# A nanobody against the helical face of migration and invasion enhancer 1

Charged and nonpolar groups lie side by side on this largely helical site of migration and invasion enhancer 1, from Nematocera. A binder has to cover the exposed hydrocarbon without stripping water from charges and leaving them unpaired. All structures here were computed, and every verdict on binding came from prediction rather than measurement.

Target sequence, possibly a single domain: MSQREELNQKPHVDIEYCNVCNSKPQCLELAGLIREQIPEAEVVCRTGRRGSFEVQINDTLVHSKLSSLAFPRYEEVVQNVRNARDGLPVNKVTEQPITDCVVQ

Starting nanobody (VHH): QVQLVESGGALVQPGGSLRLSCAASGFSISTYRMRWYRQAPGKEREWVAGIFAFGGQISYEDSVKGRFTISRDDARNTVYLQMNSLKPEDTAVYYCAAVKYEDESNFKPKYYWGQGTQVTVSS

This is the structural model for those sequences.
């Protein structure tokens, strides 16, 4: 118990969203999921640039709607927050759809 | 009054299919994460499937992946659970839940629960 607590880190998640796009509900939905799964995480939803939905974990950008033109896969964001808590690397979230409907 | 009402539970043979519905009244599900849970006799309630309000992202408990499909129709204020290839271990009361965080300053999530619908899978 105590040794595991010494290895844990408190992740900081910053989500910049577009207020004029009415993206606050999307931010709160993702923030709520993160808080449910990783209660020790600090999550901030803040207004920012038009068209934005930019997710940073401990100052590492893991998703950019400005670049990808898509919202992130929530499960992958949550896994990155877990990785940050556990001292593991965080990675960019994928948004590309799987094109398996043609294969099988 | 705010209410979630599940329907579609029935007695079916193993390998059969059922479609559960969860109709909401008194509030709009459009900004709520919708989830299905189930509770078998003598066991704790367990999460089965969830569908998010925005973008429709979906997740399933491992034992139902490939067999169950959750969907939502926000215009009809209804959530569905299509259950295929049913097994005796799927026997449970199935509950619908709506979950939302409204504000960071109100840390506590808002929950609404249905009363459940019985699914029985037996030969």
């Amino acid at each position: 118990m105590s040794q595991r607590e010494e290895l844990n880190q408190k992740p900081h998640v910053d989500i910049e969203y577009c207020n004029v796009c009415n993206s606050k509900p999307q931010c709160l939905e993702l923030a709520g999921l993160i808080r449910e799964q990783i209660p020790e995480a600090e999550v901030v939803c803040r207004t920012g640039r038009r068209g934005s939905f930019e997710v940073q974990i401990n100052d590492t950008l893991v998703h950019s709607k400005l670049s990808s033109l898509a919202f992130p896969r929530y499960e992958e964001v949550v896994q990155n927050v877990r990785n940050a808590r556990d001292g593991l690397p965080v990675n960019k979230v994928t948004e590309q759809p799987i094109t398996d409907c043609v294969v099988q | 009054q705010v209410q979630l009402v599940e329907s579609g539970g029935a007695l079916v043979q193993p390998g059969g299919s059922l479609r559960l519905s969860c109709a909401a009244s008194g509030f709009s599900i459009s900004t709520y994460r919708m989830r299905w849970y189930r509770q078998a006799p003598g066991k704790e309630r367990e999460w089965v499937a969830g569908i998010f309000a925005f973008g429709g992202q979906i997740s399933y408990e491992d034992s139902v992946k490939g067999r169950f499909t959750i969907s939502r129709d926000d215009a009809r204020n209804t959530v569905y659970l299509q259950m295929n290839s049913l097994k005796p271990e799927d026997t449970a009361v199935y509950y619908c839940a709506a979950v939302k965080y409204e504000d960071e300053s109100n840390f506590k999530p808002k929950y609404y629960w249905g009363q459940g619908t019985q699914v029985t899978v037996s030969s």

Numbering is sequential along each chain, not by an antibody scheme. In the starting model, binder R33 and R35 in CDR1 formed salt bridges with target E36. CDR2 covered the surface around target E29 and Y74, while CDR3 met target G32, R35 and C45. Each design was made from the best one so far, called the working design, and compared with it.

## The rim near target E36

Y111→H in CDR3 was predicted to boost binding. The tyrosine had only grazed target E36, and the smaller histidine made no lasting contact, so the contacts did not explain the gain. H111 was carried forward in the working design.

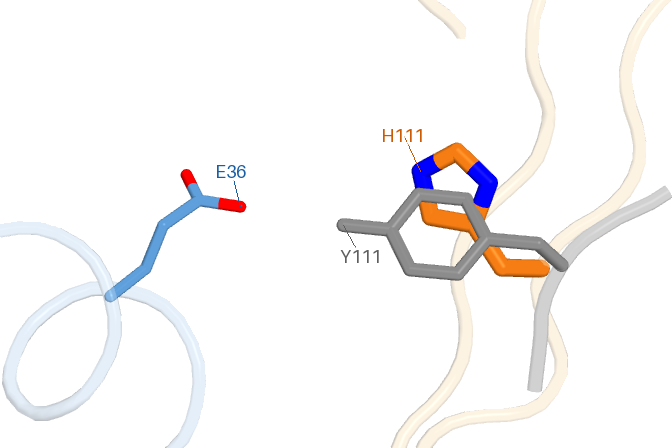
Y111→H near target E36, with the old side chain in gray, the new one in orange and target residues in blue. Only one of the repeated predictions is pictured each time, with dashes for its possible hydrogen bonds; a bond that most other predictions lack is treated as absent in the text.

## The center around target E29 and E36

R33→W + F52→R + G56→S was predicted to diminish binding sharply. Binder R33 had paired with target E36, F52 had rested against target E29, L33 and Y74, and G56 had brushed target Q96. The variant could not be placed reliably, leaving its contacts unknown. Putting a charge in the partly nonpolar seat of F52 may have hurt, but that substitution was not isolated.

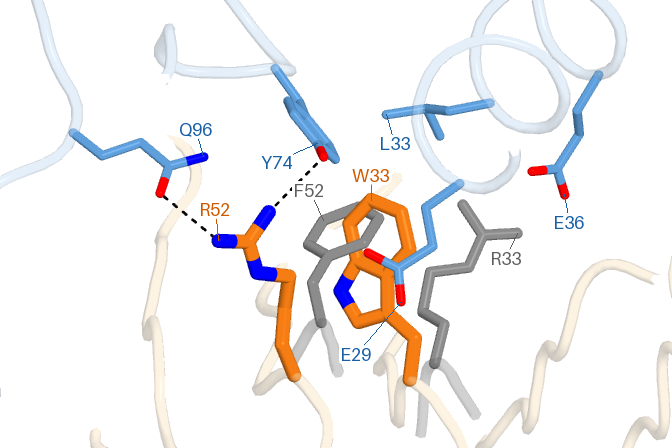
F52→R and R33→W with target E29, L33, E36, Y74 and Q96.

For F52→I + G55→E + Y101→H, predicted binding was greatly diminished. Besides replacing the ring at binder position 52, this design altered G55, whose backbone had hydrogen-bonded to target Q96 and T99, and Y101, which had covered target L28 and G32. No trustworthy complex emerged, and any of the three substitutions could have been responsible.

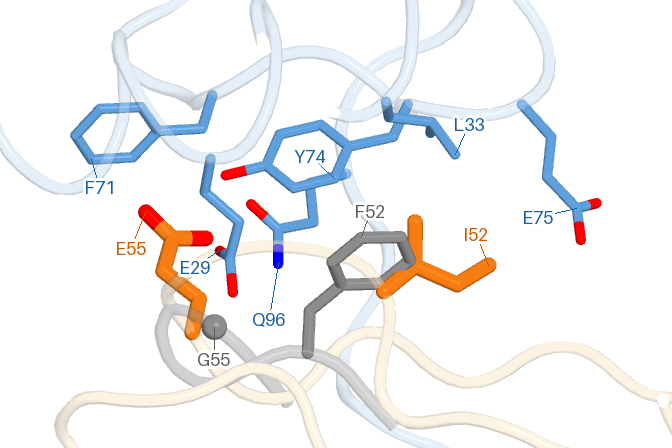
F52→I and G55→E, laid onto the earlier design's pose, with target E29, L33, F71, Y74, E75 and Q96.

F54→L in CDR2 was predicted to diminish binding severely. The phenylalanine had lain across target P25, Q26 and E29, with its backbone hydrogen-bonded to E29, whereas the position of the leucine was uncertain. Leucine is also hydrophobic, which suggested that this patch needed the broad, flat shape of the ring as well.

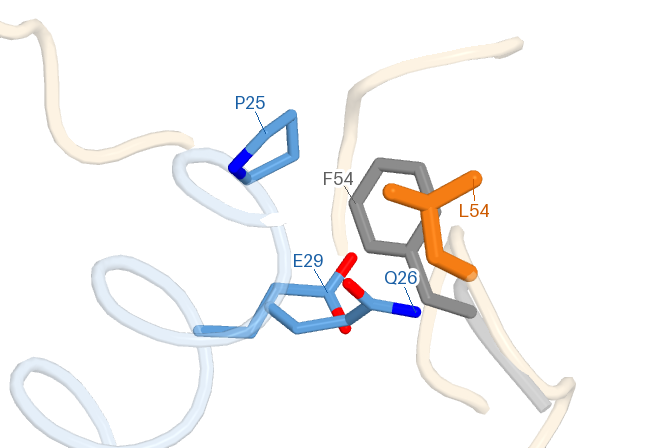
F54→L beside target P25, Q26 and E29.

Combining R33→N + F54→V + E104→Y strongly diminished predicted binding. The binder gave up the arginine paired with target E36, the ring over target P25 and the glutamate lying against target L28, and no dependable arrangement took their place. Valine's small size fitted the idea that position 54 needed a broad side chain, though the loss could not be assigned to it.

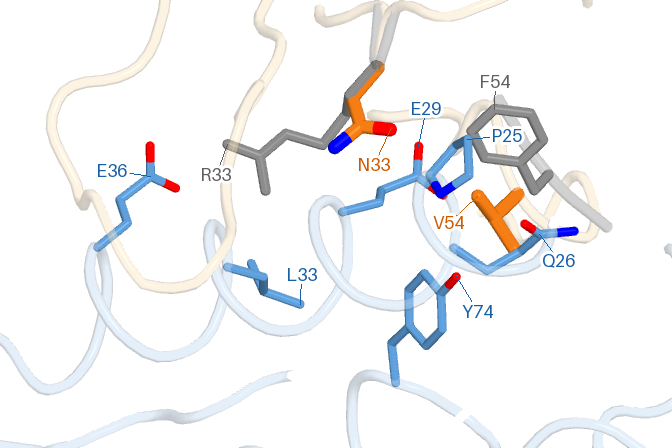
F54→V and R33→N, superimposed on the earlier design's pose, with target P25, Q26, E29, L33, E36 and Y74.

Y101→F in CDR3 was predicted to diminish binding by a wide margin. The tyrosine had sat against target L28 and G32, and without its hydroxyl the binder's placement became uncertain. No hydrogen bond from that hydroxyl to the target had been seen, so the contacts left the size of the loss unexplained.

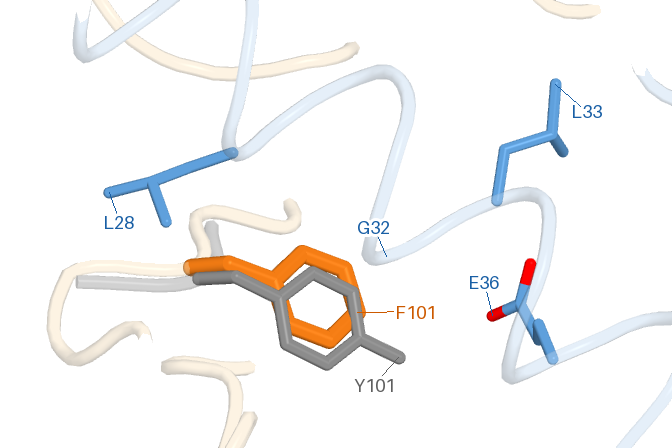
Y101→F with target L28, G32, L33 and E36.

With F54→H, binding was predicted to diminish, though less than with leucine. The model did not establish whether histidine kept the old contacts with target P25, Q26 and E29. A flat ring may have preserved some of the fit, while being too small and polar to stand in for phenylalanine.

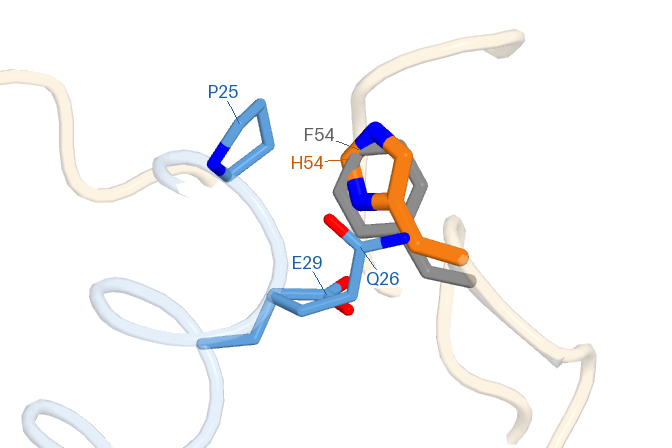
F54→H beside target P25, Q26 and E29.

## The loops around target L28 and E29

E104→Y, taken alone, greatly diminished predicted binding. This CDR3 glutamate had leaned on target L28 without forming a salt bridge, and the tyrosine variant had no reliable placement. An aromatic ring might seem a natural partner for leucine, but its bulk or the lost charge may have disturbed the loop.

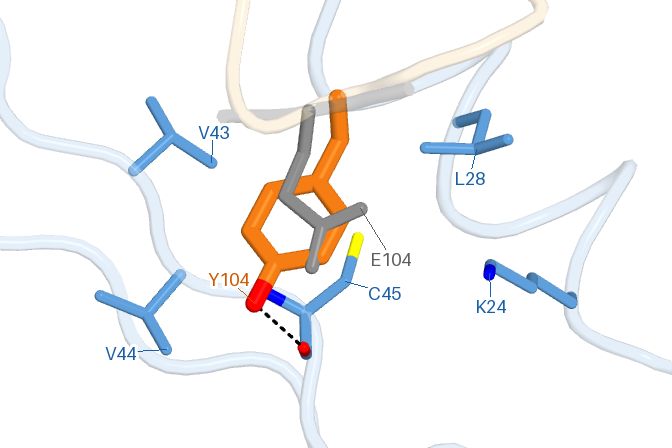
E104→Y with target K24, L28, V43, V44 and C45.

I58→K + D103→E + F107→Y was predicted to diminish binding. Binder I58 and D103 had made only glancing contact with target E75 and L28, respectively, while F107 had pressed against target A31 and R35. The new contacts were unresolved. A hydroxyl at position 107 could have been costly to bury, but its effect was not separated from the others.

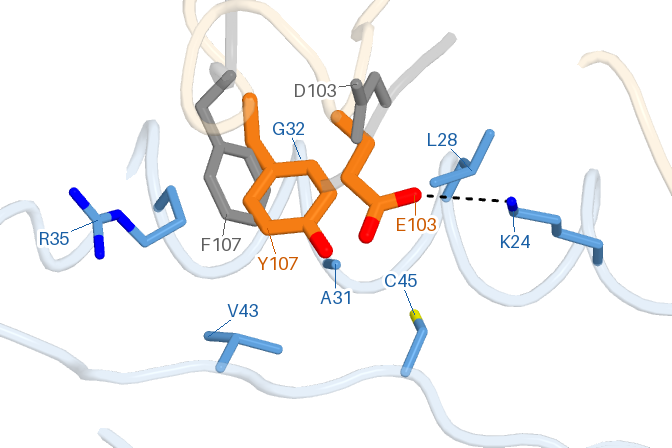
F107→Y and D103→E with target K24, L28, A31, G32, R35, V43 and C45.

The design R33→H + A53→N + G56→T was predicted to diminish binding heavily. It changed the binder arginine that bridged to target E36, the alanine whose backbone bonded to target E29, and the glycine skimming target Q96. Two enlarged residues may have crowded the CDR2 turn, although there was no credible complex to confirm this.

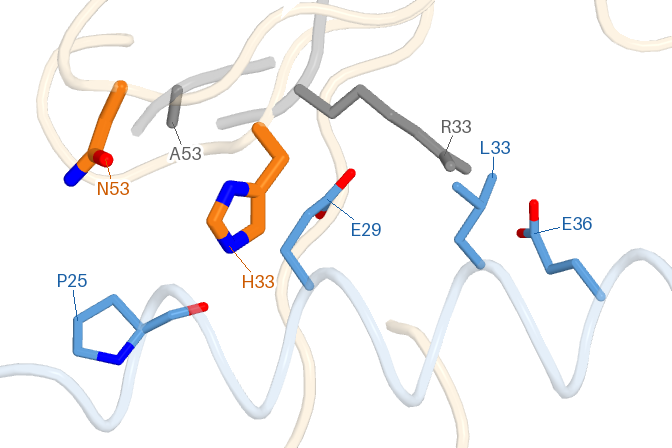
R33→H and A53→N with target P25, E29, L33 and E36.

E102→R, a charge reversal in CDR3, sharply diminished predicted binding. The glutamate had scarcely reached target L28, and the arginine could not be located with confidence. So faint a contact did not account for the loss, which may have arisen within the loop itself.

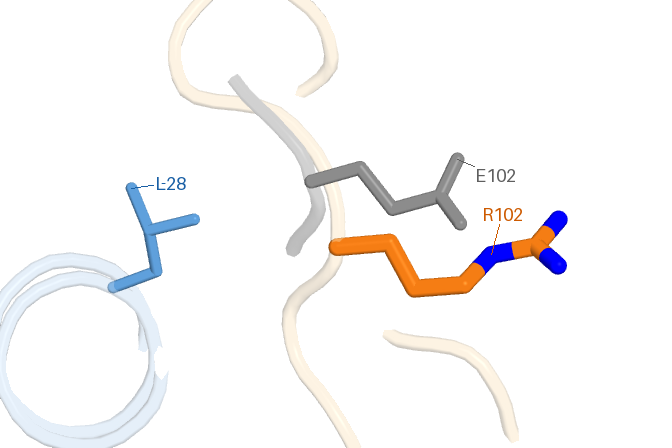
E102→R near target L28.

For N106→G, the prediction was much diminished binding. Binder N106 had held no persistent contact with the target, and the variant gave no clear binding geometry. Glycine frees the backbone, so one possible cause was a looser CDR3 next to the contacting residue F107.

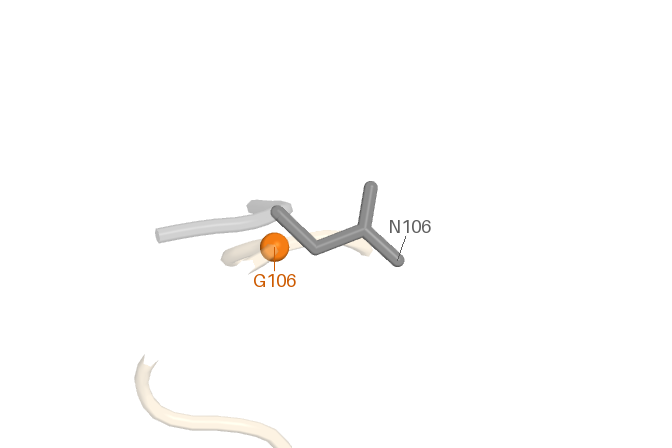
N106→G, with no target residue close enough to be drawn.

## The CDR2 turn

G55→V was predicted to diminish binding greatly. The glycine backbone had hydrogen-bonded to target Q96 and T99, and the valine's contacts could not be determined. In this orientation of the binder, a branched and wholly nonpolar side chain may have fitted poorly near those polar partners.

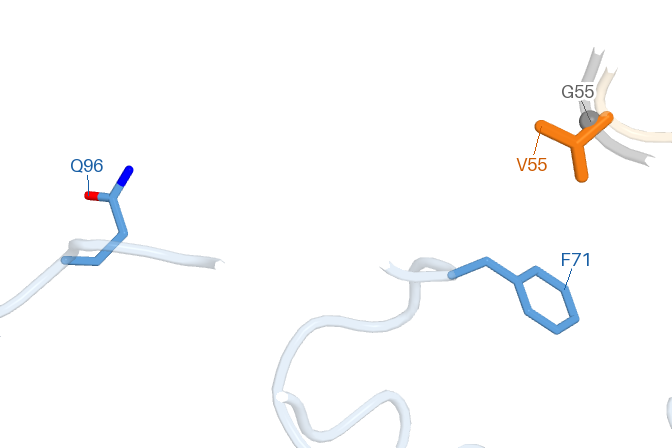
G55→V with target F71 and Q96.

Adding a hydroxyl through F52→Y strongly diminished predicted binding. Phenylalanine had nestled among target E29, L33 and Y74, but no convincing fit was found with tyrosine. Every replacement at binder position 52 belonged to a losing design, consistent with a snug site that preferred an unsubstituted phenyl ring.

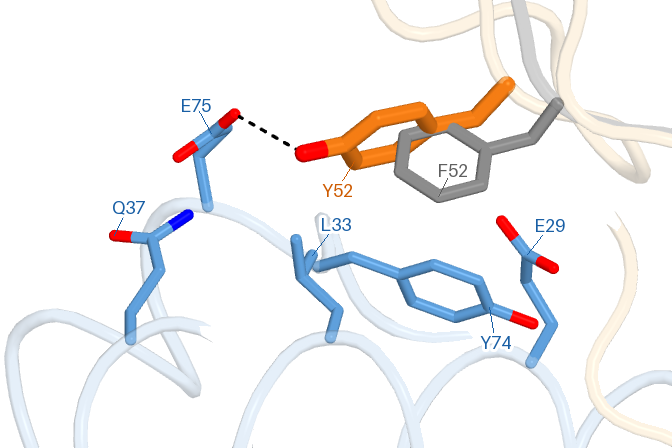
F52→Y with target E29, L33, Q37, Y74 and E75.

On its own, A53→N was predicted to diminish binding steeply. The alanine had bonded to target E29 through its backbone, and the variant's placement was doubtful. Asparagine offers the same backbone groups, so its larger, polar side chain may have kept the turn from settling against the helix.

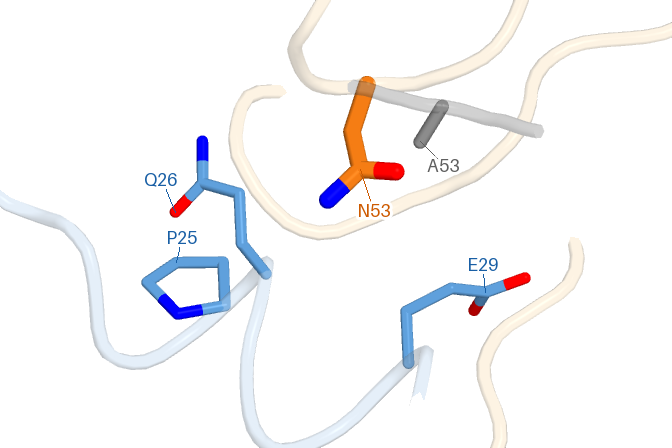
A53→N beside target P25, Q26 and E29.

## CDR1 and CDR3 along the target helix

D103→I left predicted binding far diminished. The binder's aspartate had been at the very edge of contact with target L28, and isoleucine yielded no dependable model of closer packing. With target K24 nearby, this position may have been better served by an acid than by a hydrocarbon.

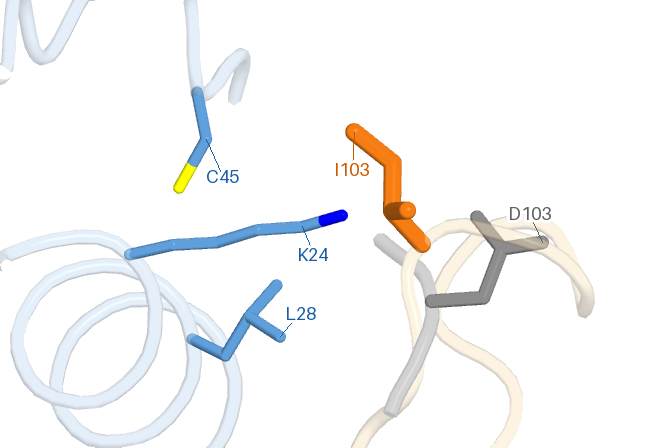
D103→I with target K24, L28 and C45.

R33→I + Y101→F + D103→E was predicted to boost binding greatly, and all three substitutions entered the working design. The binder shifted on the target. Position 33 exchanged its salt bridge with target E36 for packing against E29, and the ring at 101 moved from target L28 and G32 to G32 and E36. Where D103 had only brushed target L28, the longer E103 formed a salt bridge with target K24. Binder F107 also gained contact with target G32.

Y101→F had lost ground alone, and D103→E had been part of a losing combination. Their value therefore seemed to depend on context, perhaps because a compact isoleucine let the loops reseat together. No single substitution could be credited with the gain.

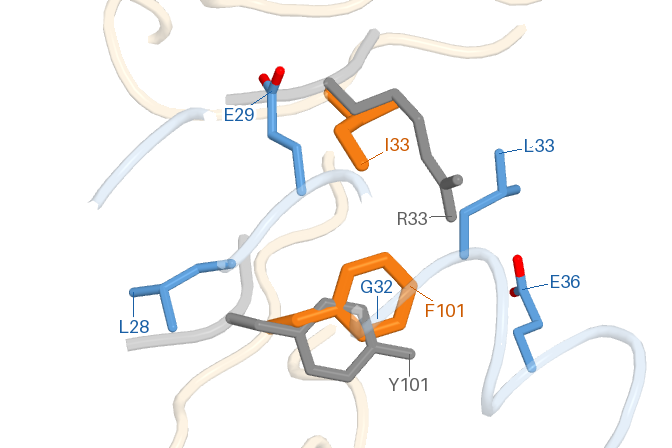
Y101→F and R33→I with target L28, E29, G32, L33 and E36.

## CDR2 beside target F71 to Y74

Q57→M was predicted to diminish binding relative to the new working design. Methionine kept the packing against target R73, Y74 and Q96, but lost the glutamine's hydrogen bonds to the backbone of target P72 and Y74. The amide was thus the likely source of glutamine's advantage, and Q57 stayed.

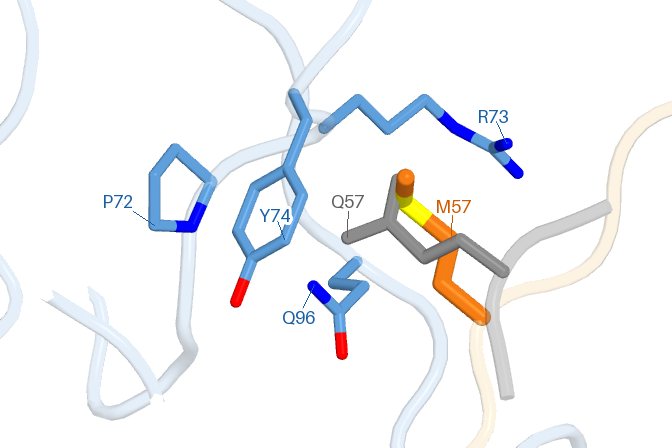
Q57→M with target P72, R73, Y74 and Q96.

G55→T boosted predicted binding and was kept. In the shifted complex, binder G55 no longer had a regular target partner, whereas threonine lay against the aromatic residues F71 and Y74 of the target. The similarly shaped valine had fared badly before the shift, when the glycine backbone was still engaged. The changed orientation, threonine's hydroxyl or both could have made the difference.

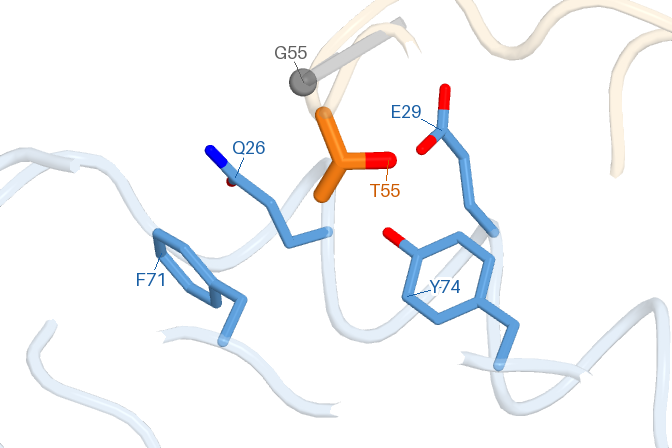
G55→T with target Q26, E29, F71 and Y74.

## The whole interface

The best design overall carried R33→I + G55→T + Y101→F + D103→E + Y111→H, which together were predicted to boost binding far above that of the starting nanobody.

Final sequence: QVQLVESGGALVQPGGSLRLSCAASGFSISTYIMRWYRQAPGKEREWVAGIFAFTGQISYEDSVKGRFTISRDDARNTVYLQMNSLKPEDTAVYYCAAVKFEEESNFKPKHYWGQGTQVTVSS

Its interface was modelled with confidence. Binder F101 now lay on target G32 and L33, S59 hydrogen-bonded to target E75, and F107 sat among target L28, A31, G32, R35, V43 and C45.

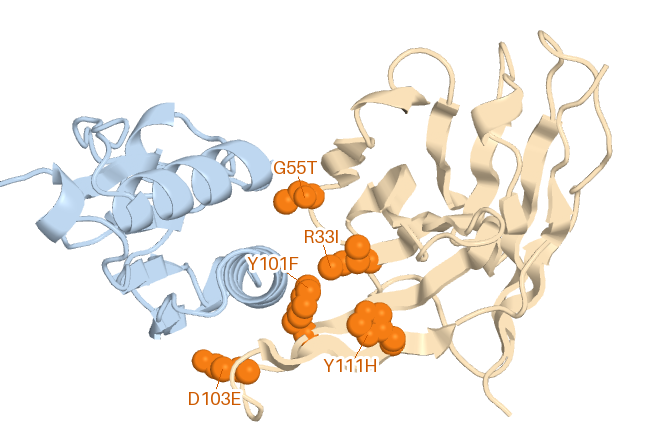
The whole final complex, with the target in pale blue, the binder in pale orange and side chains that differ from the start as orange spheres.

The predictions favored a binder built around CDR2, with phenylalanines at 52 and 54 flanking a small A53 and backbone hydrogen bonds to target E29. They also favored an amide at 57 for the target backbone at P72 and Y74 and, in the shifted orientation, threonine at 55. Along the helix, the preferred binder combined nonpolar I33, F101 and F107 with complementary charges, pairing its R35 with target E36 and its E103 with target K24.

The predictions disfavored replacing either CDR2 phenylalanine, asparagine at 53, methionine at 57 and, before the shift, valine at 55. They also counted against the substitutions that removed the acids at 102 to 104 or put glycine at 106, even where direct contact was sparse. I33, F101 and E103 were favored as a set, with no evidence that any one of them would help alone.